Designing a minibinder against a hydrogenase maturation protease

A tyrosine sits on a helix of the target, amid leucines and acidic side chains, in the patch covered by this 66-residue minibinder. The target is a hydrogenase maturation protease, or possibly one domain of it, from the bacterial division WOR-3. All structures and binding outcomes here are computed, and none comes from an experiment.

Target sequence: MTILLCGLGNRGRGDDGFGPYVIDHIEHRDHIILMDCALSVENYLNKIVDYRPDLIIFFDTIQKEGQKPVLLREEEMLDNVSISLSTHNLPLRAVYDYLKELSQAAVWLYGVPSHSYEQLTPETIKRAERVVSVFNSLDSQNKINIIDLYETLSTTLK

Starting binder: MTAKEYKKLAGTLKKLINKYHNLAKASTSKTKKQTYYNRTMIHVLLLADKRRGVEAQLAAKGLKLN

Modelled complex:
Amino acid sequence: MTILLCGLGNRGRGDDGFGPYVIDHIEHRDHIILMDCALSVENYLNKIVDYRPDLIIFFDTIQKEGQKPVLLREEEMLDNVSISLSTHNLPLRAVYDYLKELSQAAVWLYGVPSHSYEQLTPETIKRAERVVSVFNSLDSQNKINIIDLYETLSTTLK
Amino acid sequence: MTAKEYKKLAGTLKKLINKYHNLAKASTSKTKKQTYYNRTMIHVLLLADKRRGVEAQLAAKGLKLN
């Protein structure tokens, strides 16, 4: 099972650096592909498809006041119309449609609220480090179960 | 558009999507690669728009696209 982890957001804008922070701190593994797409996910969609991943997880910041962190799978992403990816030119729906047409991967979004655009807040760092721990604790010799991964990653939302 | 018309269009669009994706992948020119990528995206978005339109029409009648 090949997992592609994609960080979205601006490293220089506080909590908007959540995605890049997660990608920077996850250890390299044979079955985990790490990509920092910054603000330009549209420039990476072809490369994402060419890796032929089984699971794609986007880590990004949500532009919704009072929103709790979420982990959305597949069409759940489309049902949340207020969610916007950290990109200049493509809405979430277009990214999702592209990946579903050209890849067989499951597509997930891990979204966190921003509490500051001037610095990474302690809450955001603590959550990012819990997410990092989930992936760094995966046994490289064991088969990854997608249901167990969803449940384990979901514990980081609290 | 009818479900039959959609399925014919979808077949054509999927062939074009795969064609342009493969041309983008094979291109060594940055300009040609971007051109083929943009064509891939345009056809993907058209296909998705038409699919959603037909699905909405069928759902209003209690039907699904098979």

That tyrosine is the target's Y98. The binder's second helix lies against it and against target A94, D97 and E101, while its first helix meets target N46, V49, D50 and L102. Every substitution is made in the binder and compared with the baseline, the best design so far.

Round 1. How would R52K change the interaction with the target?

Result: It is predicted to weaken it. Binder R52, on the second helix, forms a salt bridge with target D97 and rests against the like-charged R93. Lysine keeps the charge but yields no reliable bound structure, which suggests that arginine's reach or broad, flat tip matters too.

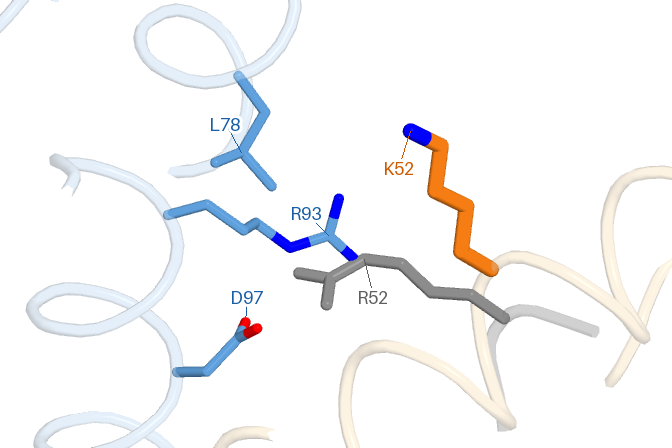
R52K near target L78, R93 and D97, with the old side chain gray, the new one orange and target residues blue. Each close-up shows one of several predicted models, with close polar atoms joined by dashes; the discussion ignores those that don't recur across predictions.

Round 2. Does H21M help or harm binding?

Result: It harms predicted binding. Binder H21, on the first helix, hydrogen bonds to target N46 and D50 and touches V49 and L102. The variant cannot be placed with confidence. Methionine could suit the nonpolar neighbors, but probably leaves the polar ones without a partner.

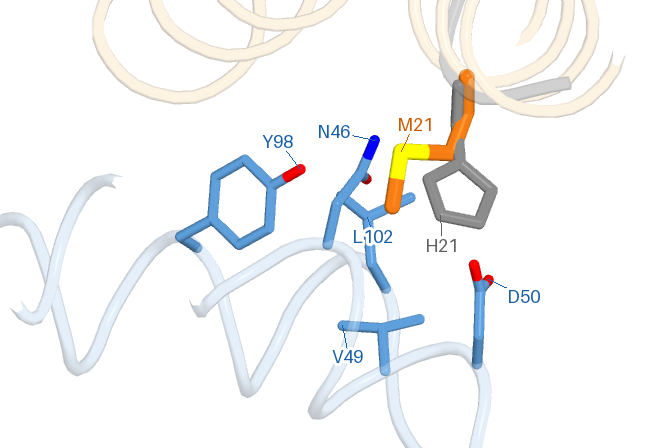
H21M overlaid on the baseline pose, with target N46, V49, D50, Y98 and L102.

Round 3. Is there any binding benefit from A48N?

Result: None, it is a predicted liability. Binder A48, on the second helix, sits against target D97, and with asparagine no dependable complex emerges. A larger side chain may crowd this close approach.

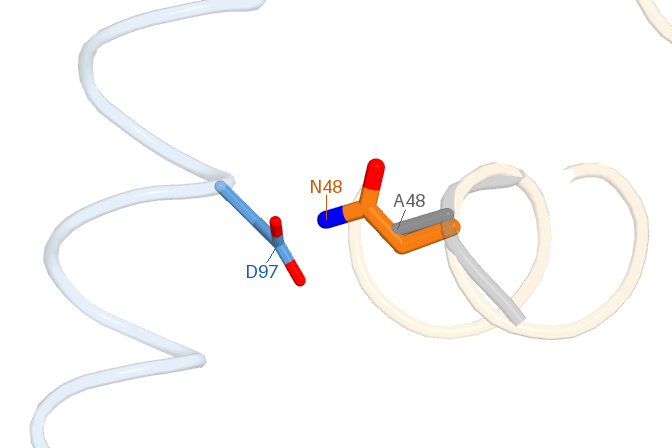
A48N overlaid on the baseline pose, beside target D97.

Round 4. Does N18I+M41E+L47H make the binder bind better?

Result: No, it is predicted to bind worse. In the baseline, binder N18 on the first helix grazes target L102, while M41 and L47 on the second lie against Y98 and E101 respectively. The variant's placement is uncertain. Putting glutamate against an aromatic ring on an acidic surface is a plausible cause, but the substitutions cannot be judged separately.

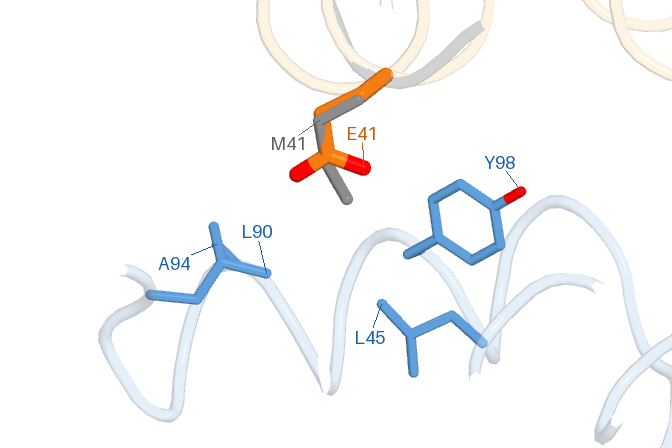
M41E overlaid on the baseline pose, with target L45, L90, A94 and Y98.

Round 5. What is K30P+Y37F+D49E likely to do to binding?

Result: Likely enhance it, by a large computed margin. All three lie on the second helix, where positions 30 and 49 make no lasting target contact before or after. Binder Y37 hydrogen bonds to the backbone of target E42 and touches E42, N46 and Y98. F37 gives up that bond and N46, keeps the other contacts and reaches L45, while binder M41 gains target A94.

Losing the hydroxyl may let the ring settle into a more nonpolar spot, though the credit belongs to the set as a whole. All three enter the baseline.

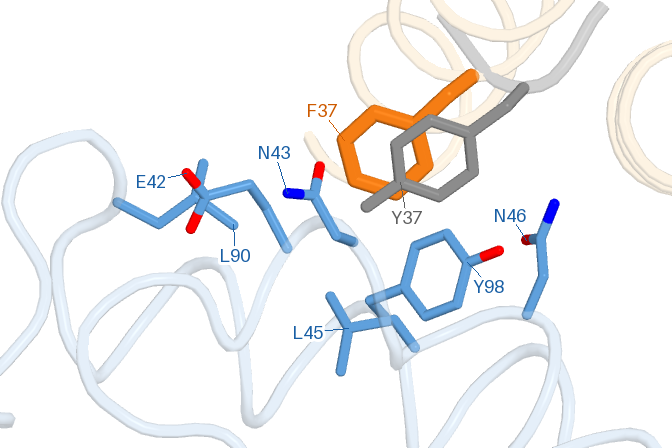
Y37F among target E42, N43, L45, N46, L90 and Y98.

Round 6. How would A24L+Q34D+A48V change the interaction?

Result: It is expected to weaken it. On the binder's first helix, L24 rests on target N46, which alanine only brushes. On the second, position 34 stays clear of the target, and V48 adds E101 to its D97 contact, while binder L47 loses E101. Extra bulk at 48 may again be unwelcome, but this round does not isolate it.

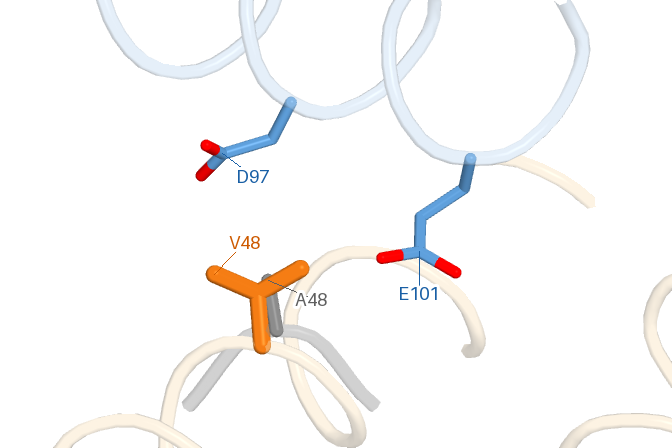
A48V beside target D97 and E101.

Round 7. Does I42T help or harm binding?

Result: It helps, in the prediction. Neither side chain at this second-helix position makes steady contact with the target. Elsewhere, binder K14 and I17 gain contact with target E101, and H21 loses its hydrogen bond to N46. The effect seems indirect, perhaps a small adjustment between the binder's helices, and the contacts do not settle why. T42 joins the baseline.

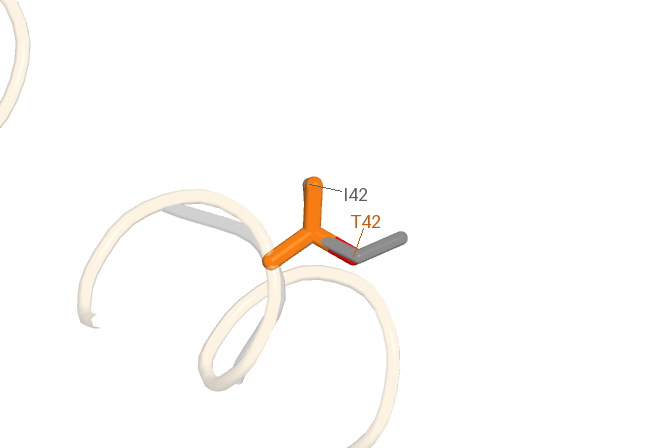
I42T, with no target residue near enough to draw.

Round 8. Is there any binding benefit from K14H+I17Y+R52N?

Result: None, it is a severe predicted liability. On the binder's first helix, K14 touches target E101, and I17 touches E101 and L102. On the second, R52 pairs with D97. The variant has no trustworthy bound arrangement. Removing positive charges that face an acidic surface and enlarging position 17 could each contribute.

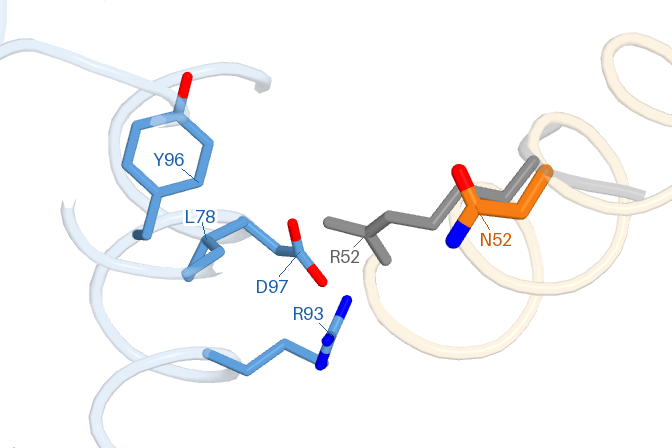
R52N overlaid on the baseline pose, with target L78, R93, Y96 and D97.

Round 9. Does T40I make the binder bind better?

Result: No, it is predicted to bind far worse. Threonine and isoleucine at this second-helix position both touch target Y98, but the surroundings change. Binder Y6 and H21 gain hydrogen bonds to target E101 and N46 respectively, and V44 gains L102. Meanwhile K14 and I17 lose E101, and H21 loses L102. The larger side chain may unseat the first helix, at a cost the new bonds do not repay.

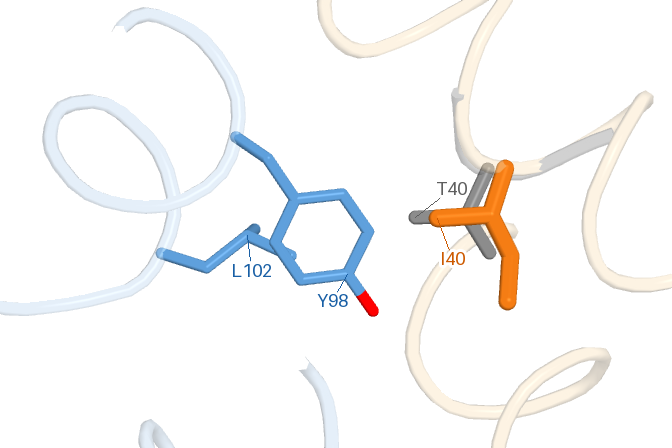
T40I beside target Y98 and L102.

Round 10. What is V44H likely to do to binding?

Result: Likely diminish it, and sharply, in the model. Binder V44, midway along the second helix, nestles against target D97 and E101. H44 instead meets L90, P91 and A94, with the binder in a different orientation. The ring probably cannot fit where valine does.

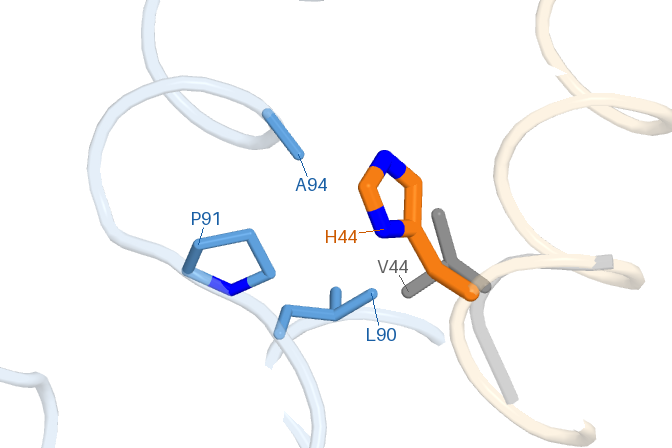
V44H with target L90, P91 and A94, the baseline binder overlaid on the variant's pose.

Round 11. How would M41R change the interaction?

Result: It is predicted to weaken it greatly. Binder M41 lies across target L90, A94 and Y98. Arginine trades these for a salt bridge with E101, and the binder shifts, with F37 losing target L45 and Y98, and I17 losing E101. This largely nonpolar patch seems to suit neither charge, which would also fit the round containing M41E.

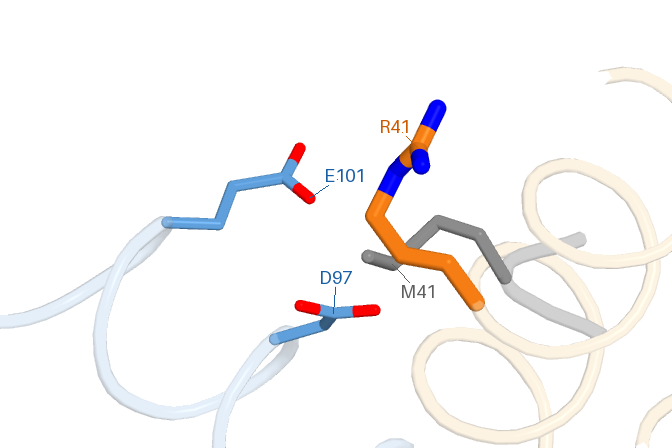
M41R with target D97 and E101, the baseline binder overlaid on the variant's pose.

Round 12. Does V44W help or harm binding?

Result: It harms predicted binding badly. Tryptophan replaces the compact valine that meets target D97 and E101, and no convincing complex results. Both histidine and tryptophan fare poorly here, pointing to limited room.

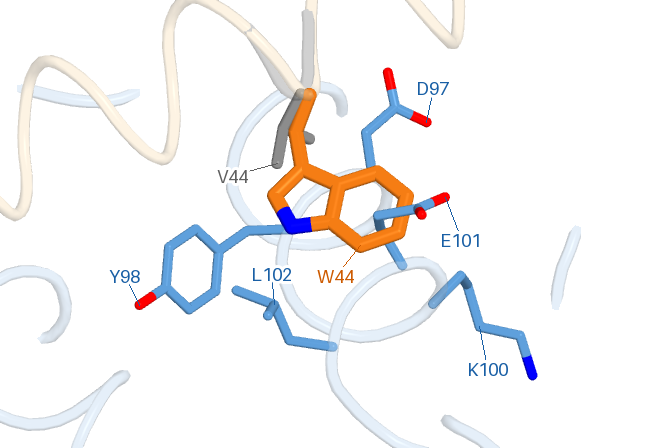
V44W overlaid on the baseline pose, with target D97, Y98, K100, E101 and L102.

Round 13. Is there any binding benefit from L47Y?

Result: None, it is a major predicted liability. Binder L47 leans on target E101, and the tyrosine variant finds no reliable placement. A rigid ring may fit poorly here, and it offers no charge to complement the glutamate.

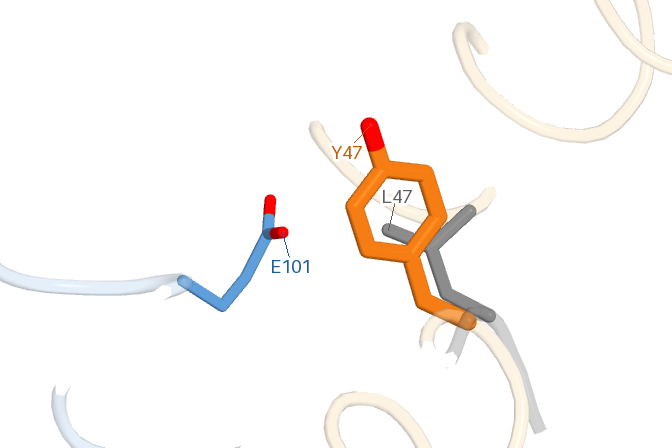
L47Y overlaid on the baseline pose, beside target E101.

Round 14. Does L47K make the binder bind better?

Result: Yes, predicted binding goes up. K47 keeps leucine's contact with target E101 and adds a salt bridge to it. Lysine's flexible carbon chain can stand in for leucine while its tip supplies the opposite charge. This apparently outweighs the packing lost between binder K14 and target E101, and between binder K25 and target D50. K47 enters the baseline.

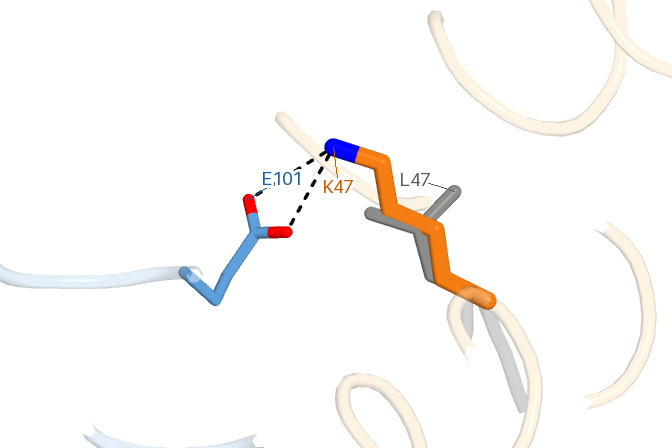
L47K beside target E101.

Round 15. What is F37M likely to do to binding?

Result: Likely diminish it, with a steep computed drop. Binder F37 fits against target E42, L45 and Y98, whereas the methionine variant cannot be positioned with confidence. Being nonpolar seems insufficient, and the flat ring shared by tyrosine and phenylalanine probably matters.

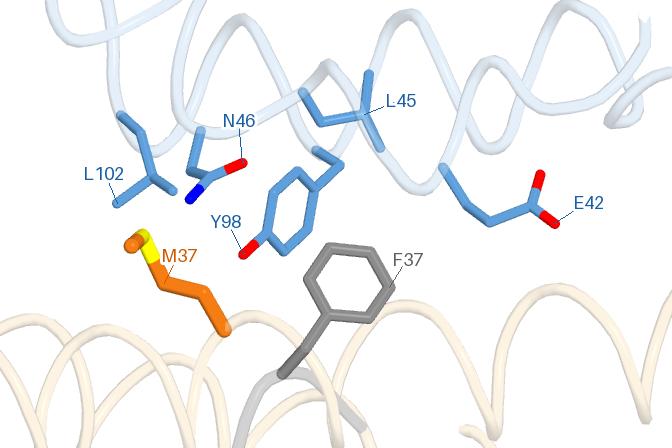
F37M among target E42, L45, N46, Y98 and L102.

Round 16. How would K47E change the interaction?

Result: It is expected to weaken it severely. Binder K47 is salt-bridged to target E101, and reversing its charge leaves no credible bound structure. Repulsion between the glutamates is the natural inference, consistent with lysine's advantage over leucine.

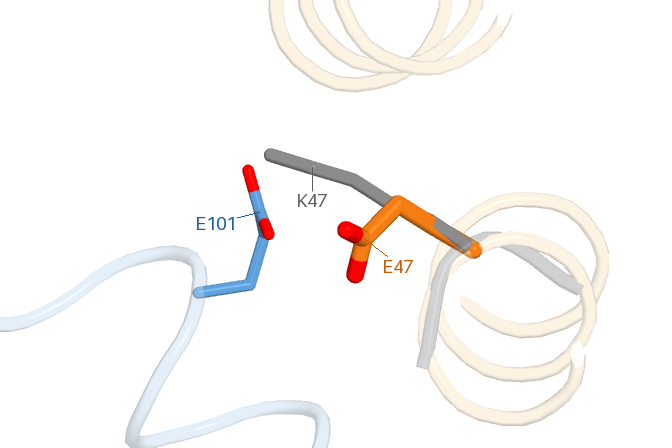
K47E overlaid on the baseline pose, beside target E101.

Round 17. Does I17R help or harm binding?

Result: It does great harm to predicted binding. Binder I17 touches target E101 and L102. Arginine keeps both and adds a salt bridge and a hydrogen bond to E101, the latter to its backbone. These contacts do not explain the decline. Arginine might compete with binder K47 for E101, or replace isoleucine's nonpolar surface poorly.

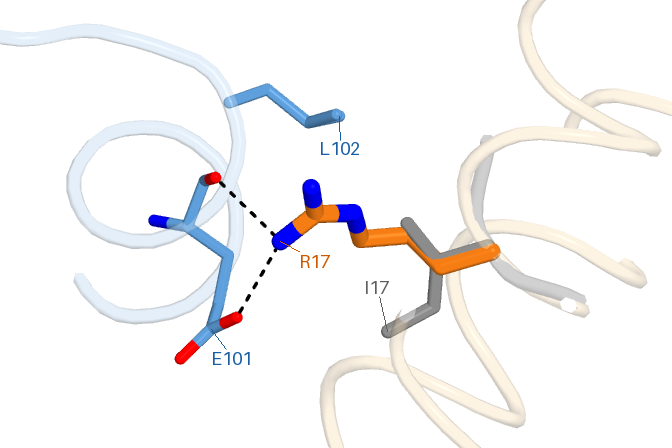
I17R beside target E101 and L102.

The best design overall is the baseline from round 14, carrying K30P+Y37F+I42T+L47K+D49E. It is predicted to bind far better than the starting design, and its interface is modelled with confidence.

Final binder: MTAKEYKKLAGTLKKLINKYHNLAKASTSPTKKQTYFNRTMTHVLLKAEKRRGVEAQLAAKGLKLN

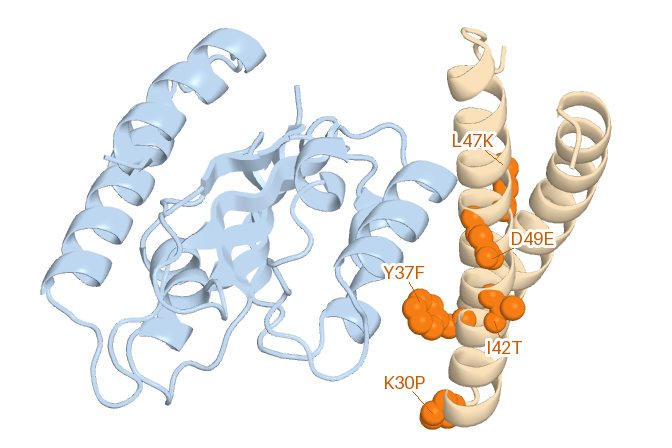
The final complex, with the target pale blue, the binder pale orange and side chains that differ from the start as orange spheres.

The predictions favor a close-fitting center around target Y98. On the binder, that means an aromatic ring at 37 against target L45 and Y98, and methionine at 41 across L90, A94 and Y98. Compact side chains line the same helix, with threonine at 40, valine at 44 and alanine at 48. Binder L45 also meets target A94 and D97, though it is never varied.

Around this center, the predictions favor lysine at binder position 47 for target E101 and arginine at 52 for D97. On the first helix they favor isoleucine at 17 against L102 and histidine at 21 for its hydrogen bond to N46, while the untested K25 pairs with D50. They argue against added bulk at 40, 44 or 48, charge at 41, a ring or an acid at 47, and arginine at 17. On this acidic surface, a new salt bridge is favored where lysine at 47 supplies it, but the same partner, E101, does not reward a positive charge from 17 or 41.